# Side-chain swaps in a minibinder against a bacterial Fe2OG dioxygenase domain-containing protein

Target sequence: MHQISNCVYAHDDLLQWDIPTKRLPNPYHDFPYMLIKGVLTPQECRVITSFVCDAKEHHTASLRGGDVDVQVRKTDIYTLPREYISLYETRFDALRQKIESFFSLSLTRSTPLQVLGYNEGAFYLKHADDSSELRDHEGNTAGYVCVAPSRKLSTVLFANDAFEGGELLFNYLCDEQAHPIKIQPKAGDMLVFLSNPYFAHEVLPVTKGFRLSLVAWHDALI

Starting minibinder, 85 residues: STTYILDVLSPNGEITPVEITIDDGKVTVQLVQEDPSVELLEPEILQQVEGEDTTEIELKLPVAFLDEDGEEVEVQIFILNFTES

Predicted starting complex, target first:
Amino acid sequence: MHQISNCVYAHDDLLQWDIPTKRLPNPYHDFPYMLIKGVLTPQECRVITSFVCDAKEHHTASLRGGDVDVQVRKTDIYTLPREYISLYETRFDALRQKIESFFSLSLTRSTPLQVLGYNEGAFYLKHADDSSELRDHEGNTAGYVCVAPSRKLSTVLFANDAFEGGELLFNYLCDEQAHPIKIQPKAGDMLVFLSNPYFAHEVLPVTKGFRLSLVAWHDALI
Amino acid sequence: STTYILDVLSPNGEITPVEITIDDGKVTVQLVQEDPSVELLEPEILQQVEGEDTTEIELKLPVAFLDEDGEEVEVQIFILNFTES
């Protein structure tokens, strides 16, 4: 493993792959990502989560068809009323300059806000947000193929935390003791990280309850 | 023959595995599971270089993403390099 910040190391596997979008923030930061606490208040999180849970109850029966098992292992996509989208956008805009400074980039286009729900048993397989993983016949990673070279930044706002499991694991990042870097969701916190394969991640299975997150991807000028 | 899996990331963040098989310089591409939102377009071998013990292949693979009406929303183009020993 090789050091990429004061507290974080990356797996040497990354060194053998051609990663044309490779970028790391200032190596003298403690962490190569931001975890911004309390972007939404607990009450704001409860309001958003309750809206989604109510909508979820009305749609659950349609998701129980015979071919739904593969889809149930993945996230469900929801919509939010415009007022909640605007709340998110206002809070993100207030953080934009801090985020740009941390990563030394200028954000341009953002995707529409994705509202992702994880039912019990749901997970999200390892992926990088700007690239596709290529695996060999033994299932080992052979490399990453960039498909979204302008996509520089990923943001995940955790809308609730009353569940078990569902941690965001950075698959190629560890601490000095080689323990994997896992992010435990806390309601109202926003995780911000670069979209290249150094920050490949998965969401571990939700073992109890329901996990809700608000996700966007952002293009940037460097 | 050698088989690879490309985990294609759709515009909405879903992952669709695509199987790529190389057998004596021939390339076959197929979806691991049928998915009406994804269409594999015709793959093209851009370059094939025969060495003494190896064959190098550069493959262009276009993948189209379709909406619920079957309309093309996005096309991703993969340039893949393989070495067959």

The site on this Fe2OG dioxygenase domain-containing protein centered on the stretch from Ser132 to His137. The binder's first strand paired with it through backbone hydrogen bonds, from binder Thr3, Ile5 and Asp7 to target His137, Arg135 and Glu133. The binder's second strand met target Tyr124 and His127, while its seventh covered target Val145 and Val147.

All structures here were generated by a model, and the effects on binding were computed from them rather than measured. Each mutant was built on the best design so far, the incumbent, and compared with it.

## L6D+E14Y+F78A

Binder Leu6 rested on target Ser132 and Leu134, binder Phe78 on target Ser132, Val145 and Val147, and binder Glu14 only grazed target Tyr124. The mutant showed a large loss in predicted affinity.

The model could not place it reliably, so there were no new contacts to read. Putting a charge at one hydrophobic contact while cutting another down to a methyl group probably removed much of the packing, though the blame could not be divided among the swaps.

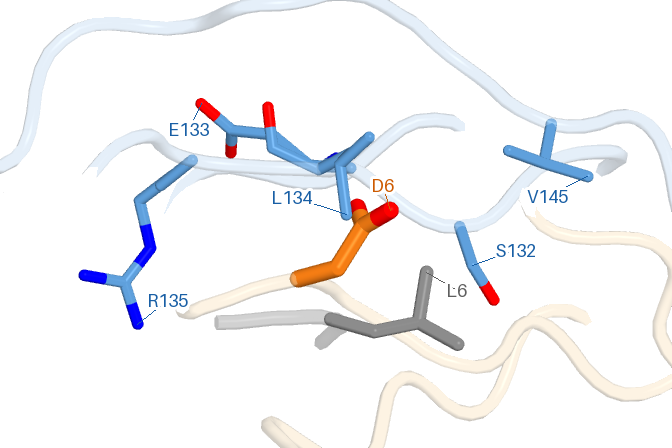
L6D laid onto the earlier pose, with the old side chain gray, the new one orange, and target residues including Ser132, Leu134 and Val145 blue. Only one of the repeated predictions is pictured each time, with dashes for its possible hydrogen bonds; a bond that most other predictions lack is treated as absent in the text.

## Y4D+N12Q+Q33T

Binder Tyr4 lay against target Leu134 and Asp136. In the binder's loops, Asn12 brushed target Ile77, Gln114 and Trp217, and Gln33 had no lasting partner. Predicted binding was far weaker than the incumbent's.

Again no dependable pose emerged. Y4D was the natural suspect, since it traded a ring for a carboxylate beside target Asp136, but it was never tested alone.

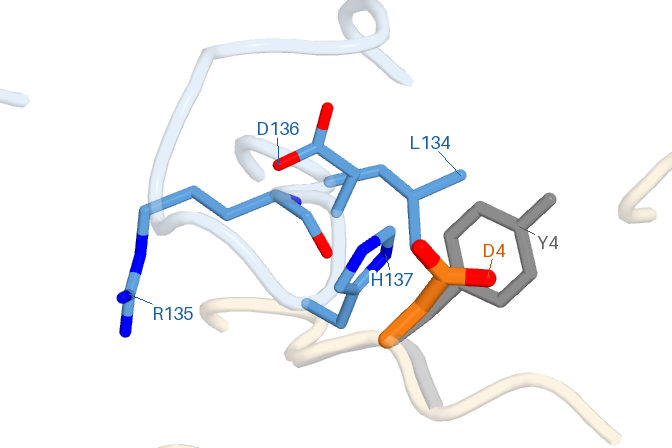
Y4D laid onto the earlier pose, beside target Leu134, Arg135, Asp136 and His137.

## E14D

Glu14, on the binder's second strand, made only glancing contact with target Tyr124. With the incumbent as the baseline, E14D raised predicted affinity, and the swap was carried forward.

Asp14 touched the same tyrosine just as lightly. It kept the charge on a side chain one methylene shorter, and the contacts did not explain the gain.

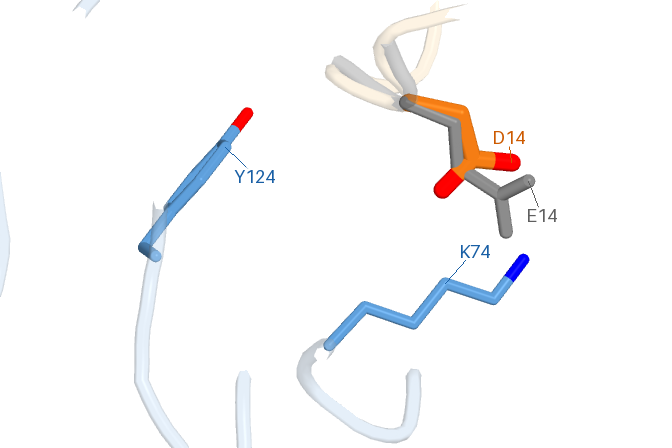
E14D with target Lys74 and Tyr124.

## F78R

The ring of binder Phe78 covered target Ser132, Val145 and Val147. With F78R, modelled binding came out far weaker than for the incumbent.

Arg78 merely skimmed target Asp18. Binder Val75 and Ile77 took over the two target valines from binder Gln76 and Leu80, and binder Asn12 gained a backbone hydrogen bond to target Gln114. A charged side chain probably suited the valine patch too poorly for these replacement contacts to compensate.

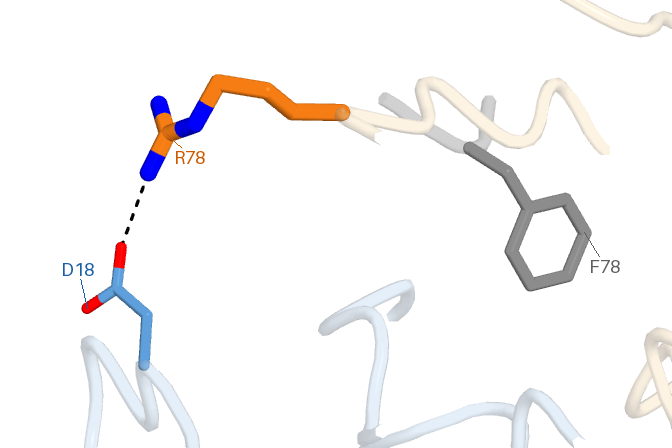
F78R near target Asp18, with the old binder laid onto the new pose.

## Y4E+I15Y+F78W

All three binder residues made packing contacts: Tyr4 with target Leu134 and Asp136, Ile15 with target Tyr124 and His127, and Phe78 with target Ser132 and the valine patch. Judged against the incumbent, the mutant had greatly diminished predicted binding.

It adopted a different pose. Glu4 had no stable partner, Tyr15 lay on target Thr111 and Pro112, and Trp78 lay on target Ile77. The larger rings may not have fitted the original site, or the acid at position 4 may have disfavored it.

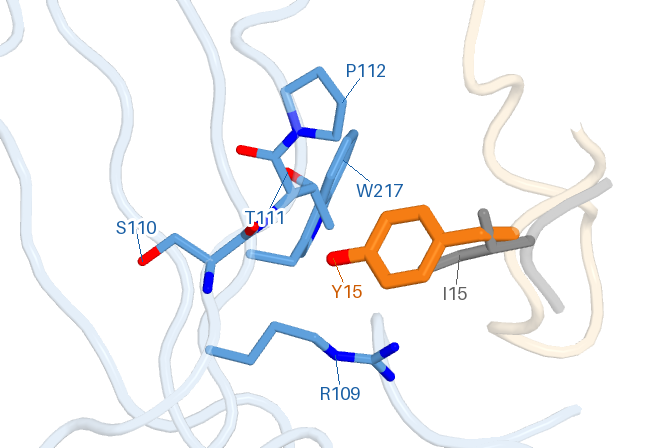
I15Y among target residues including Thr111, Pro112 and Trp217, with the old binder laid onto the new pose.

## Y4R+L9V+D14N

In the incumbent, binder Leu9 contacted target Asp129 and Trp217 and made a backbone hydrogen bond to target Ser132. Binder Tyr4 covered target Leu134 and Asp136, and binder Asp14 grazed target Tyr124. In this model, the swaps appeared to leave the binder worse at binding.

The pose shifted, putting Arg4 on target Leu134, Val9 on target Tyr124 and His127, and Asn14 on target Val72. Binder Asp7 and Asn12 gained contacts, but binder Thr3 and Gly13 lost their backbone hydrogen bonds and Ile15 left target His127. The frayed strand pairing plausibly outweighed the gains.

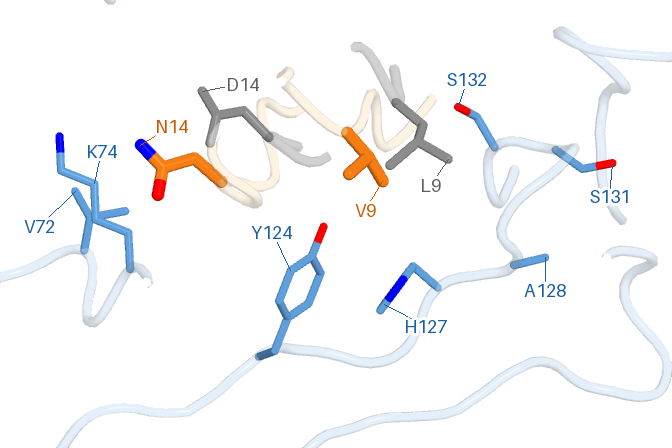
L9V and D14N with target residues including Val72, Tyr124, His127 and Ser132.

## D7N+L9I+F82N

Binder Asp7 formed a salt bridge with target Arg135 but also sat near the like charge of target Glu133. Binder Leu9 lay on target Asp129 and Trp217, and binder Phe82 just reached target Leu134. Predicted affinity was at parity, so the incumbent stayed.

In a shifted pose, Asn7 kept the backbone bonds and added a hydrogen bond to target Glu133, Ile9 moved onto target His127, and Asn82 found no regular partner. Binder Asp14 and Leu80 picked up target Lys74 and Leu134, while binder Ile5 and Ile15 lost packing on target Arg135 and His127. A tie like this could have hidden opposing effects.

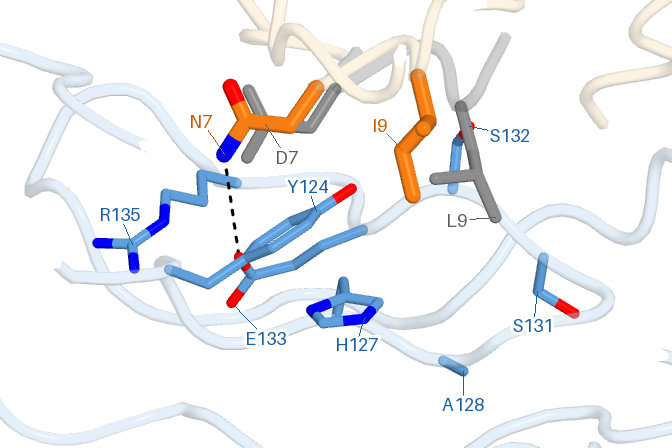
L9I and D7N with target residues including His127, Glu133 and Arg135.

## I79F

Binder Ile79 had only marginal contact with target Val145. The I79F mutant's computed binding was on par with the incumbent's, and the swap was not kept.

Phe79 was just as peripheral. Side chains alternate faces along a strand, so with binder Phe78 and Leu80 facing the target, this one probably pointed mostly away.

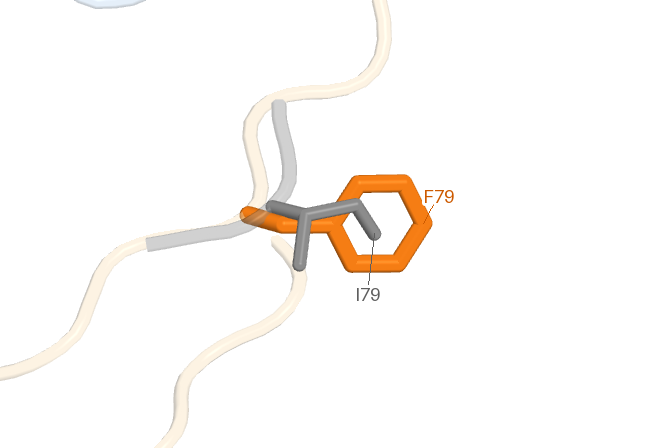
I79F, with no target residue close enough to be drawn.

## I15R

Binder Ile15 sat against the rings of target Tyr124 and His127. Relative to the incumbent, I15R sharply lowered predicted affinity.

Arg15 kept only the histidine, and binder Leu9 lost both its packing on target Asp129 and its backbone bond to target Ser132. A compact hydrophobic residue here likely supported the neighboring strand too, which a long, charged one did poorly.

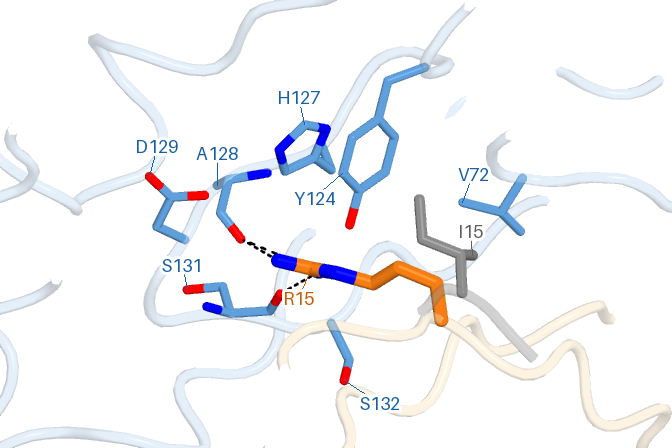
I15R with target residues including Tyr124, His127, Asp129 and Ser132.

## L9I

Binder Leu9, with its contacts to target Asp129, Trp217 and Ser132, was now changed alone. With L9I, predicted binding came out about equal to the incumbent's, and leucine stayed.

Ile9 exchanged those contacts for packing on target His127. The position seemed able to accommodate either isomer, each finding different partners.

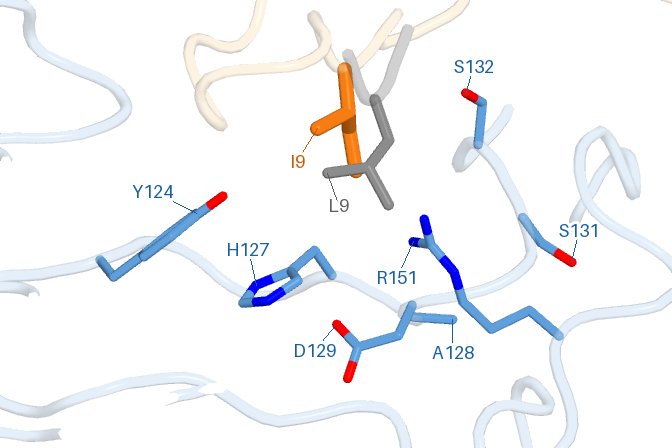
L9I with target residues including His127, Asp129 and Ser132.

## D7N

Binder Asp7 made backbone bonds to target Ser132 and Glu133, with its carboxylate near both Arg135 and Glu133 of the target. Judged against the incumbent, D7N conferred improved predicted binding, and it joined E14D.

Asn7 retained the backbone bonds and made a further hydrogen bond to target Glu133. Binder Asn12 gained a backbone bond to target Gln114, while binder Ile5 lost its packing on target Arg135. Relief from charge repulsion was apparently worth more than the salt bridge. In the earlier triple mutant, L9I, F82N or their combination may have masked that benefit.

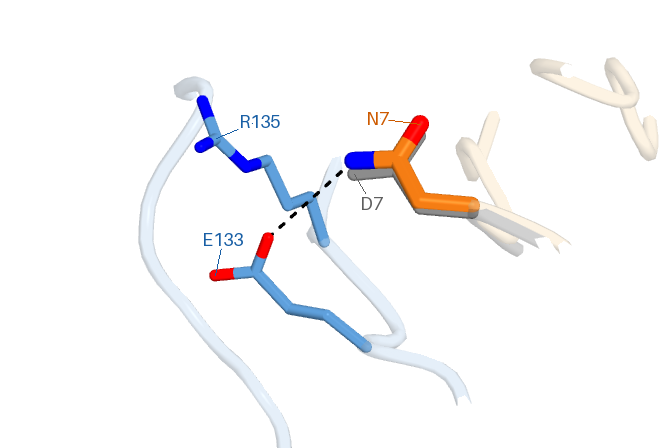
D7N with target Glu133 and Arg135.

## T3Y+Y4W+V73I

Binder Thr3 held target His137 through the backbone only, binder Tyr4 lay on target Leu134 and Asp136, and binder Val73 had no consistent target contact. In this model, the swaps appeared to make a better binder, and all three were carried forward.

Tyr3 kept the backbone pairing, packed against target His137 and added a hydrogen bond to that residue's backbone. Trp4 spanned target Leu134, Arg135 and Asp136. Ile73 stayed off the interface, and the bond from binder Asn12 to target Gln114 disappeared. Broader aromatic coverage of the paired strand was the likely benefit, though no swap was isolated.

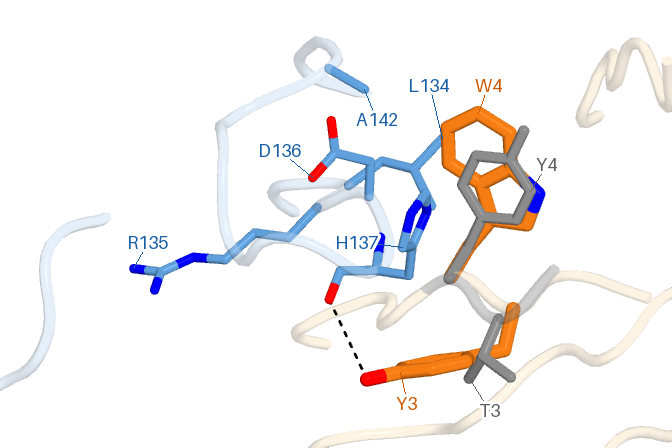
Y4W and T3Y with target Leu134, Arg135, Asp136, His137 and Ala142.

## D67E

Asp67, on the binder's sixth strand, had no persistent contact with the target. The mutant gave parity in predicted affinity and was set aside.

Glu67 had no partner either, as might be expected of a conservative swap off the interface. The bond from binder Asn12 to target Gln114 returned without evident benefit.

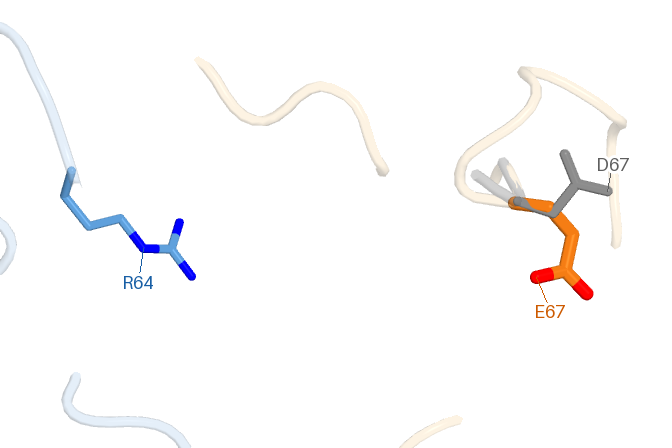
Binder D67E with target Arg64.

## Q33E

Binder Gln33, in a loop, by now lightly touched target Val70. Predicted binding for Q33E was level with the incumbent's, so glutamine remained.

Glu33 made no sustained contact, suggesting that the original touch had contributed little.

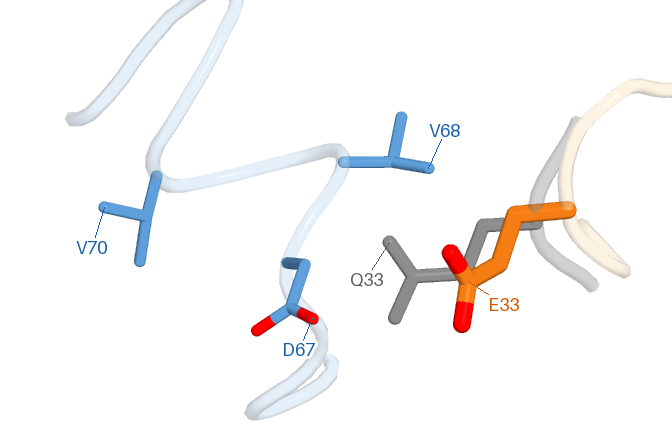
Q33E with target Asp67, Val68 and Val70.

## F82W

In this incumbent, binder Phe82 rested against target Leu134. From that baseline, F82W lowered predicted affinity.

Trp82 no longer held a contact with the target, perhaps because the indole could not settle where the phenyl ring had. Asparagine had also lost contact here in a mutant that tied, but that was alongside other swaps, when Phe82 was hardly engaged.

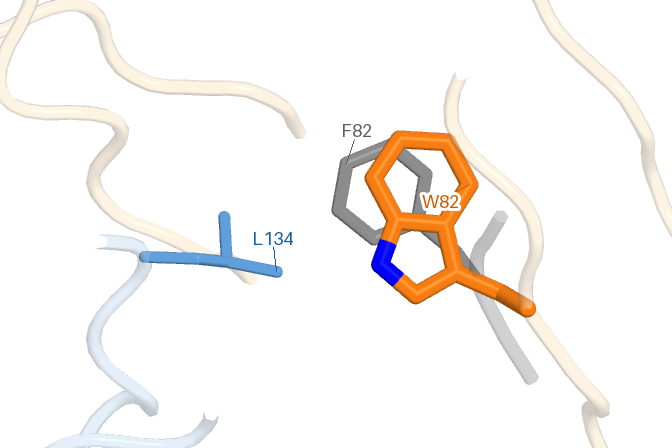
F82W with target Leu134.

## G13I+D67W+Q76W

Binder Gly13 made a backbone hydrogen bond to target Tyr124, binder Gln76 lay on target Val147, and binder Asp67 was off the interface. With these swaps, computed binding came out far weaker than for the incumbent.

The pose shifted, and none of the new residues kept hold of the target. Binder Leu9 lost target Asp129 and Ser132, and binder Phe78 also lost that serine. A branched residue may have distorted the backbone at position 13, or tryptophan may have crowded position 76; the mutant could not distinguish these possibilities.

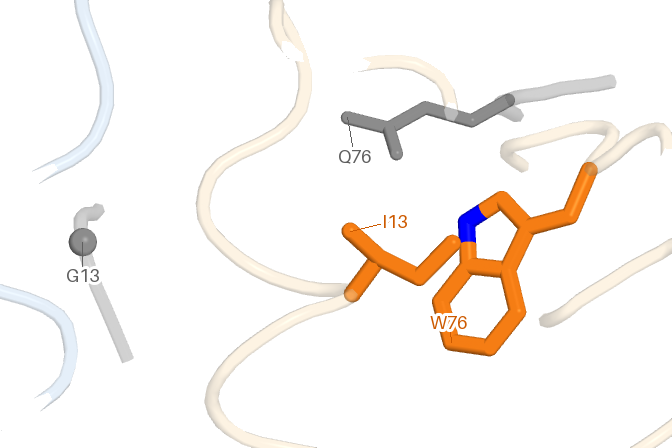
G13I and Q76W, with the old binder laid onto the new pose and no target residue close enough to be drawn.

## The best design: T3Y+Y4W+D7N+E14D+V73I

Final sequence: STYWILNVLSPNGDITPVEITIDDGKVTVQLVQEDPSVELLEPEILQQVEGEDTTEIELKLPVAFLDEDGEEIEVQIFILNFTES

This design was predicted to bind far better than the start, and its interface was modelled with confidence. It also showed binder Thr2 hydrogen-bonded to target His137 and binder Asn12 against target Ile77. Binder Asn7 showed only its backbone bonds, which pointed to charge removal as the more durable benefit of D7N.

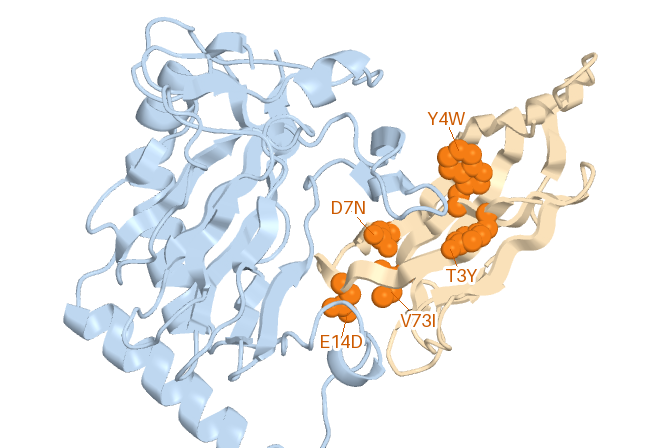
The final complex, with the target pale blue, the binder pale orange, and side chains that differ from the start as orange spheres.

## What this target wants from a binder

The predictions favored a strand paired with target Ser132 to His137, carrying aromatics at binder positions 3 and 4, leucine at 6, and neutral asparagine at 7 beside target Glu133. Either leucine or isoleucine served at binder position 9. Around target Tyr124 and His127, the preferred binder had Gly13, Ile15 and, for unclear reasons, aspartate over glutamate at 14. On its seventh strand, Phe78, flanked by Gln76 and Leu80, covered target Val145 and Val147, while Phe82 met target Leu134.

The clearest things to avoid, each predicted from a single swap, were arginine at binder position 15 or 78 and tryptophan at 82. Charge at 4 or 6, alanine at 78, and extra bulk at 13, 15, 76 or 78 also appeared in losing mutants, but the mixed swaps made that evidence weaker. Single swaps at the peripheral binder positions 33, 67 and 79 left predicted binding about where it was.